The target was the plasmid maintenance system killer protein from Chitinophaga barathri.

Target sequence: MIKSFRSKALRACWVDDNCYKLPQSILNKIRWILQIVDLAQAVPDDLCQLDLHPLKGNYKGYWSVKVNGNYRIVFTFINGNAYDVDYIDYH

Starting nanobody, numbered sequentially along the chain: QVQLVESGGGLVQPGGSLRLSCVDSRSIVSTSASNWYRQAPGKERELVAALDFSGRTKYADSVKGRFTISRDNAKNTVYLQMRDLKPEDTAVYYCNLLSEGGGTGSPWGQGTQVTVSS

All structures and outcomes here were predicted by computer, and none was measured in an experiment.

## Mutant 1: a stretch of CDR3

Three neighboring binder residues changed: L to N at position 98, S to H at 99 and E to Y at 100. The modelled interface deteriorated sharply. L98 had rested against the target's R31, W32 and Q35, and E100 against W32, while S99 only grazed the surface. The new rings may have crowded W32, but the mutant had no reliable pose to check.

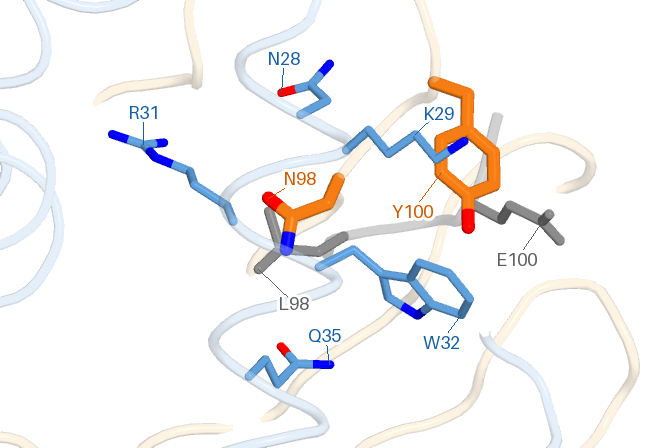
L to N at position 98 and E to Y at 100 near target R31, W32 and Q35, with old side chains gray, new ones orange and target residues blue. Each close-up shows one of several predicted models, with close polar atoms joined by dashes; the discussion ignores those that don't recur across predictions.

## Mutant 2: proline in CDR2

With F to P at position 53, the modelled interface deteriorated. The phenylalanine had lain against target I36 and Q49. Proline has less reach and restricts the backbone, and in this setting the binder found no convincing placement.

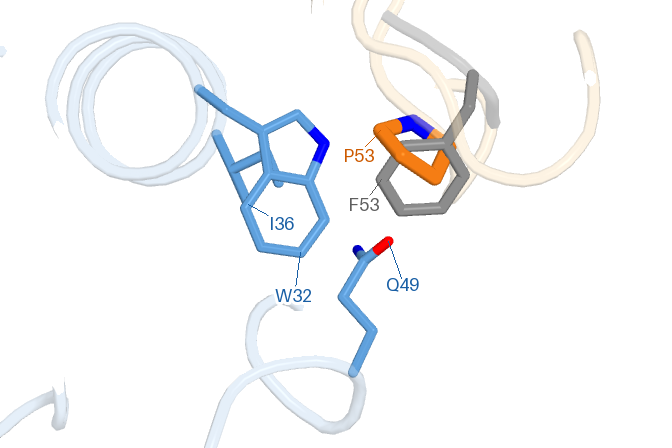
F to P at position 53, beside target W32, I36 and Q49.

## Mutant 3: positions 51, 53 and 98

Combining L to Q at position 51, F to P at 53 and L to M at 98 also made the modelled interface deteriorate. Binder L51 had only brushed target Q35 and L39. Methionine kept position 98 hydrophobic, but the pose was again uncertain.

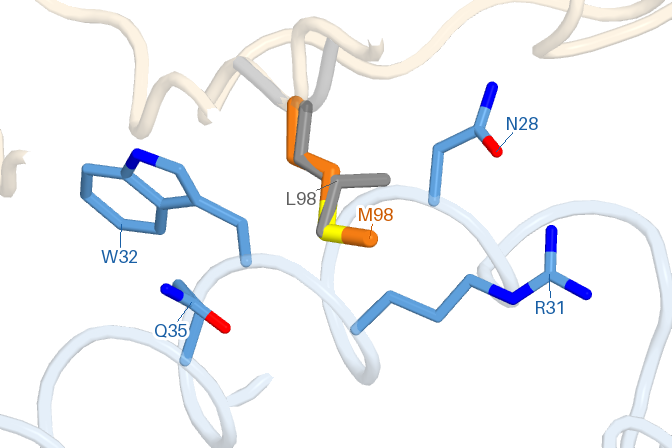
L to M at position 98, beside target N28, R31, W32 and Q35.

## Mutant 4: positions 58 and 104

The modelled interface deteriorated after K to Y at position 58 and T to E at 104. Binder K58 had formed a salt bridge with target D38 and leaned on L39, whereas T104 made only glancing contact. Tyrosine cannot replace that positive charge, a plausible reason why no dependable pose emerged.

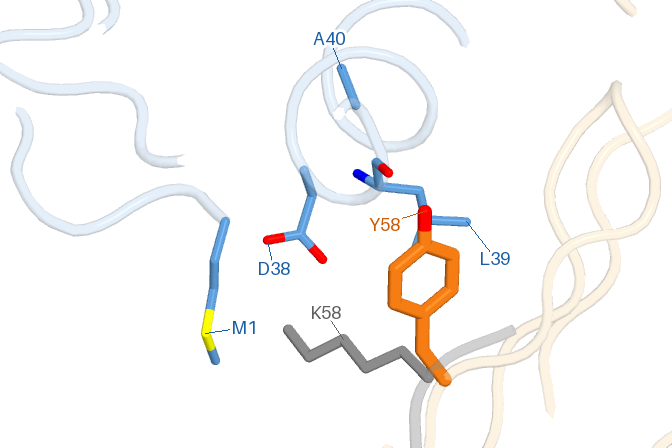
K to Y at position 58, overlaid on the earlier pose near target M1, D38 and L39.

## Mutant 5: one change in each loop

S to N at position 34, F to L at 53 and G to I at 103 left the modelled interface about as good as before. The binder sat differently, with neither N34 nor L53 holding a steady contact. I103 retained the glycine's hydrogen bond to target N28, which used the backbone and so needed no particular side chain. The starting design remained the current lead.

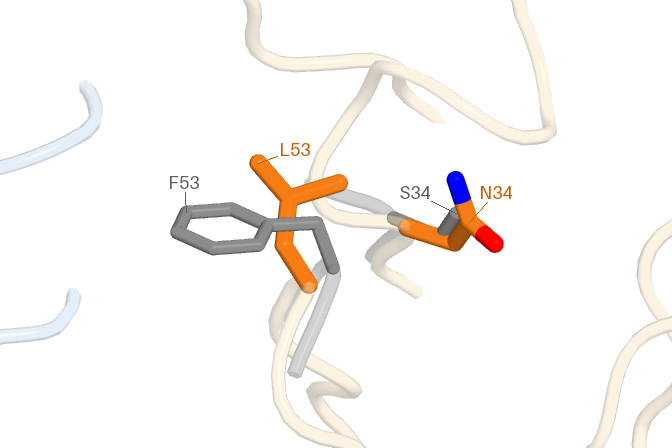
F to L at position 53 and S to N at 34, with the old binder overlaid on the new pose and no target residue near enough to draw.

## Mutant 6: positions 99 and 104

This mutant paired S to H at position 99 with T to P at 104, and its modelled interface deteriorated. Both original residues had only skimmed the target, around N28. Those light contacts did not explain why the pose became unreliable.

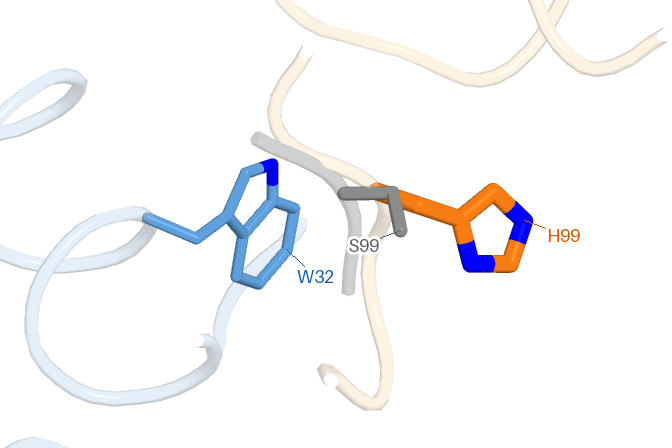
S to H at position 99, beside target W32.

## Mutant 7: positions 56, 98 and 99

R to Y at position 56, L to D at 98 and S to L at 99 brought a steep deterioration in the modelled interface. Binder R56 had touched target L39 and formed a salt bridge with D46. Removing that charge while putting an acid in L98's packing site could have been costly, though no trustworthy pose showed it.

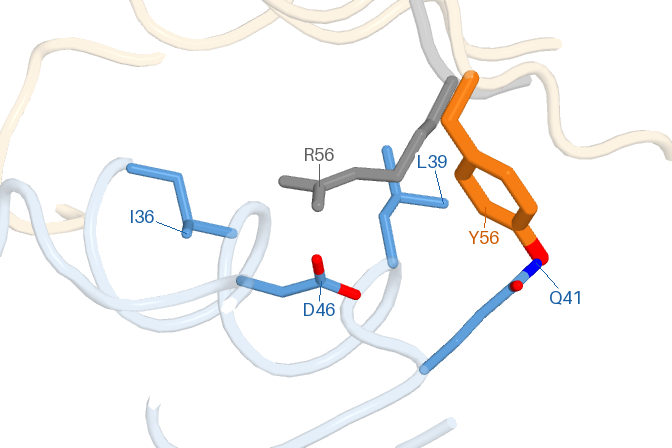
R to Y at position 56, overlaid on the earlier pose near target L39, Q41 and D46.

## Mutant 8: positions 53 and 98

When F to P at position 53 was paired with L to N at 98, the modelled interface improved. P53 kept contact with target I36 but not Q49. N98 still lay against R31 and W32, and its amide hydrogen-bonded to Q35, as leucine's side chain could not. New backbone hydrogen bonds linked binder T31 to target W32, S99 to N28 and G103 to S25.

Since the proline alone had hurt, N98 made the difference in this pairing, perhaps by better suiting a partly polar patch. Both changes entered the current lead.

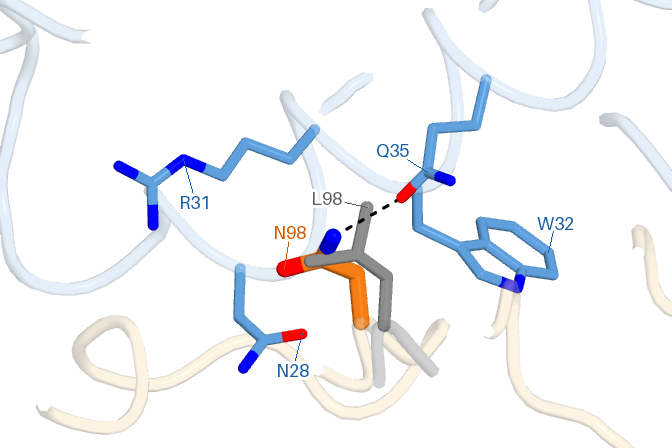
L to N at position 98, beside target N28, R31, W32 and Q35.

## Mutant 9: proline in CDR1

T to P at position 31 caused the modelled interface to deteriorate badly. Binder T31 had made a backbone hydrogen bond to target W32. Proline lacks an amide hydrogen and limits loop shape, either of which might explain the loss of a credible pose.

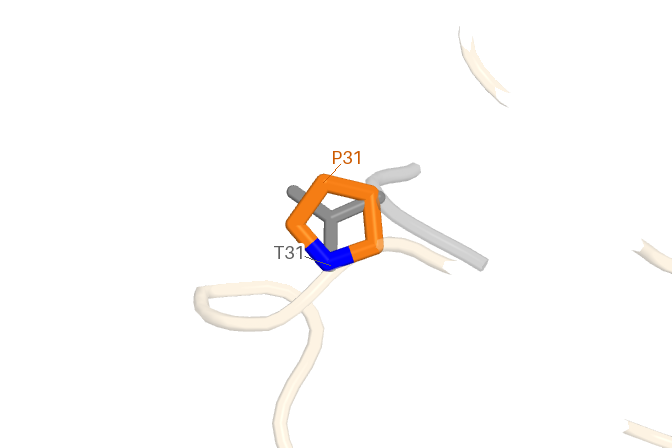
T to P at position 31, overlaid on the earlier pose with no target residue near enough to draw.

## Mutant 10: positions 35 and 56

The changes were N to S at position 35 and R to E at 56, and the modelled interface deteriorated severely. Binder N35 had hydrogen-bonded to target Q35, which the shorter serine might not reach. Glutamate presumably repelled target D46, the arginine's former partner. The pose was too uncertain to confirm either effect.

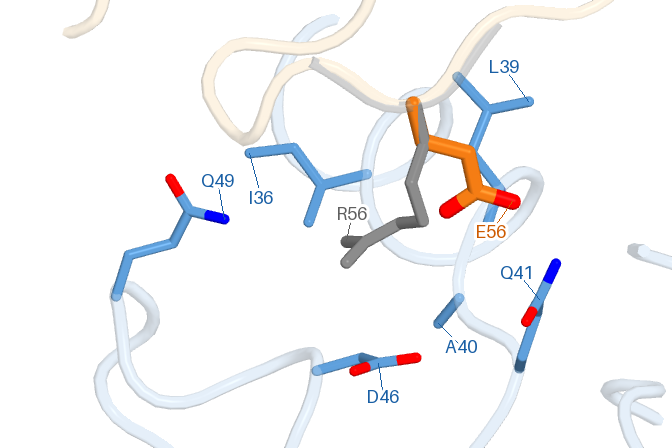
R to E at position 56, overlaid on the earlier pose near target L39, Q41 and D46.

## Mutant 11: positions 99 and 103

Following S to T at position 99 and G to H at 103, the modelled interface deteriorated. T99 preserved the backbone hydrogen bond to target N28. G103, however, had bonded backbone to backbone with target S25, L27 and N28, and H103 merely grazed N28. Glycine's flexibility may have allowed that close approach.

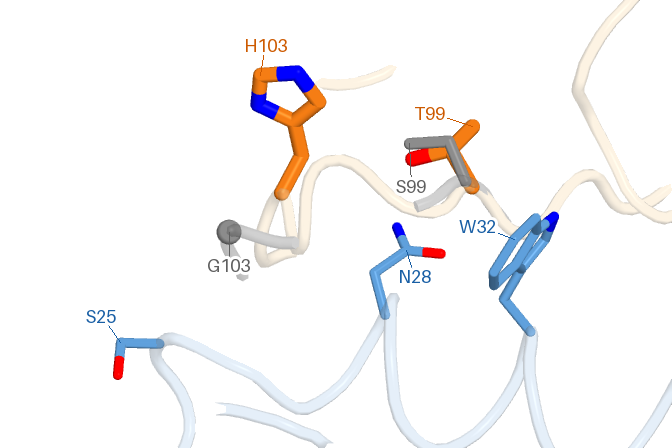
G to H at position 103 and S to T at 99, beside target S25, N28 and W32.

## Mutant 12: hydrophobic residues in CDR1 and CDR2

A to L at position 33, D to V at 52 and T to L at 57 made the modelled interface deteriorate markedly. Binder A33 had sat against target Q35 and D52 against L39, which T57 scarcely reached. The branched replacements may not have fitted together, but no clear pose remained to judge by.

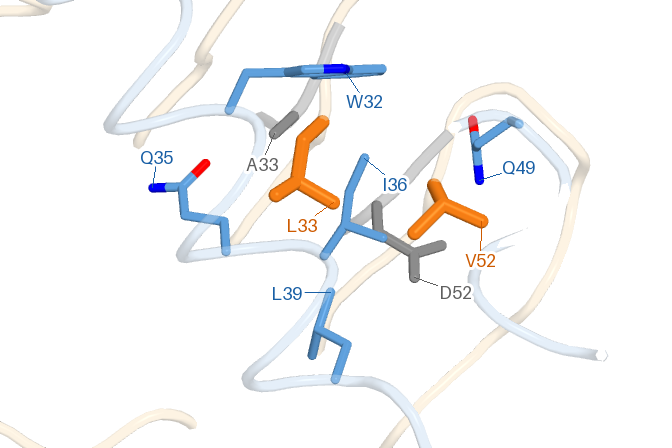
A to L at position 33 and D to V at 52, beside target Q35, I36 and L39.

## Mutant 13: histidine in CDR3

A single change, N to H at position 98, improved the modelled interface. Histidine stayed against target R31 and W32 and exchanged the hydrogen bond to Q35 for one to N28. Binder E100 also came to rest on target K29. A polar ring can both pack and hydrogen-bond, which probably suited this site. This mutant became the current lead.

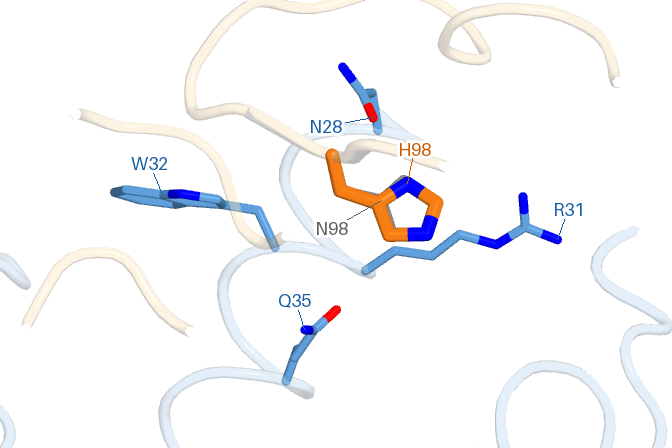
N to H at position 98, beside target N28, R31, W32 and Q35.

## Mutant 14: two changes in CDR1

The modelled interface deteriorated heavily with T to L at position 31 and A to G at 33, leaving no reliable pose. Glycine removed the methyl group that had met target Q35. Leucine could in principle keep the backbone bond to target W32, though its bulk may have shifted the loop.

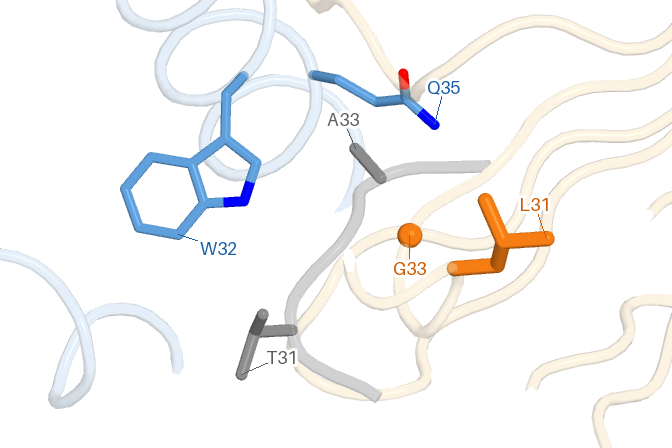
A to G at position 33 and T to L at 31, overlaid on the earlier pose near target W32 and Q35.

## Mutant 15: positions 52 and 104

D to S at position 52 and T to P at 104 together improved the modelled interface. S52 kept the contact with target L39, and binder R56 gained one with Q41. P104 only brushed target Q24, L27 and N28, whereas threonine had sat against Q24. Shedding a negative charge beside hydrophobic L39 may have helped, although neither change was tested alone. Both were carried forward.

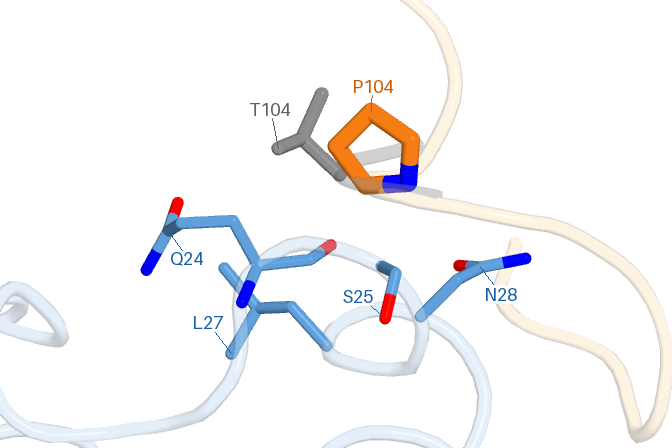
T to P at position 104, beside target Q24, S25, L27 and N28.

## Mutant 16: positions 32 and 104

With S to L at position 32 and P to R at 104, the modelled interface deteriorated drastically. Binder S32 had hardly reached target W32, and P104 was similarly peripheral. The old contacts offered little explanation for the uncertain pose, though both replacements needed more room.

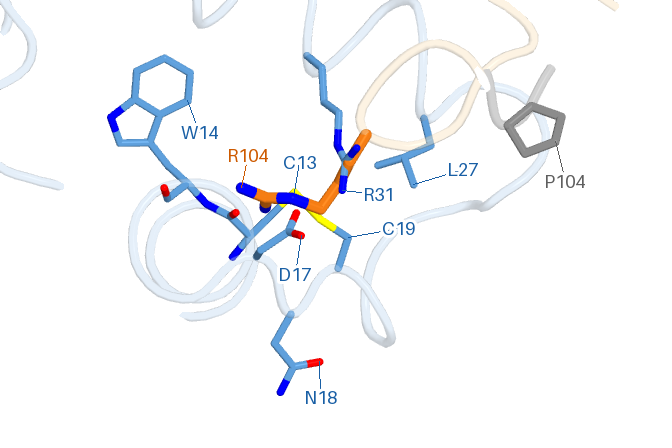
P to R at position 104, overlaid on the earlier pose near target D17, L27 and R31.

## Mutant 17: positions 33, 58 and 98

This mutant combined A to V at position 33, K to R at 58 and H to N at 98, and the modelled interface improved. V33 extended alanine's contact with target Q35 to the hydrophobic I36 and L39. R58 kept the D38 salt bridge and L39 contact, while also reaching target M1 and hydrogen-bonding to D38's backbone. N98 traded its predecessor's N28 bond for bonds to Q35 and the backbone of R31 and W32.

Binder E100 gained a salt bridge with target K29, while hydrogen bonds from binder S34, S99 and G103 were lost. No single change could be credited, and all three were kept.

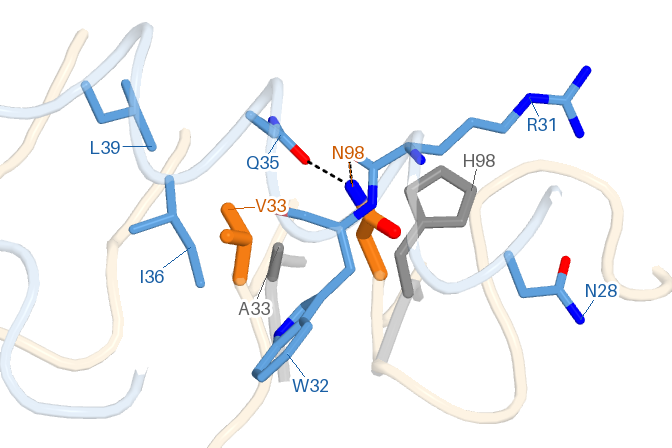
H to N at position 98 and A to V at 33, beside target R31, W32, Q35, I36 and L39.

## The resulting design

Mutant 17 was the best design overall, with a confidently modelled interface greatly improved over the start. It differed from the starting nanobody at V33, S52, P53, R58, N98 and P104.

Final sequence: QVQLVESGGGLVQPGGSLRLSCVDSRSIVSTSVSNWYRQAPGKERELVAALSPSGRTRYADSVKGRFTISRDNAKNTVYLQMRDLKPEDTAVYYCNLNSEGGGPGSPWGQGTQVTVSS

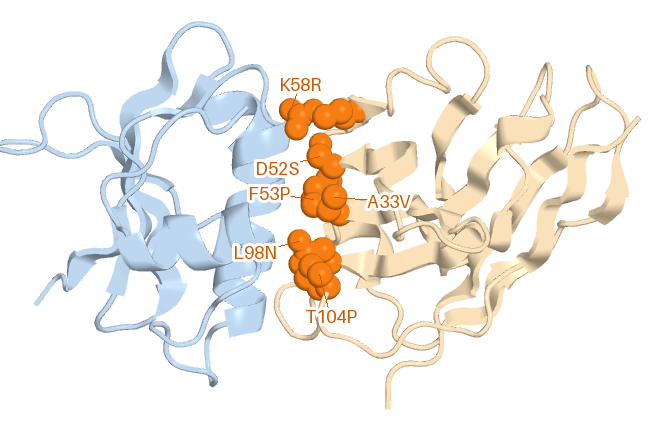
The final complex, with the target pale blue, the binder pale orange and side chains that differ from the start as orange spheres.

## What this target wanted from a binder

The predictions favored a binder covering the target's helical surface from N28 to L39. Compact side chains at binder positions 33, 50, 52 and 53 (valine, alanine, serine and proline) covered target I36 and L39, although the proline helped only in combination. Positive charges at 56 and 58 met target D46 and D38, while binder E100 paired with K29.

Around target W32 and Q35, the models favored polar groups able to pack and hydrogen-bond: asparagine or histidine at binder position 98, and asparagine at 35. Backbone bonds from binder T31 to target W32 and from G101 to N28 added support.

The predictions argued against proline at binder position 31 and, less directly because these came with other changes, against removing the positive charges or adding bulk at 31, 32 and 99. Context mattered throughout, since P53, N98 and P104 each appeared in a mutant that deteriorated before becoming part of the best design.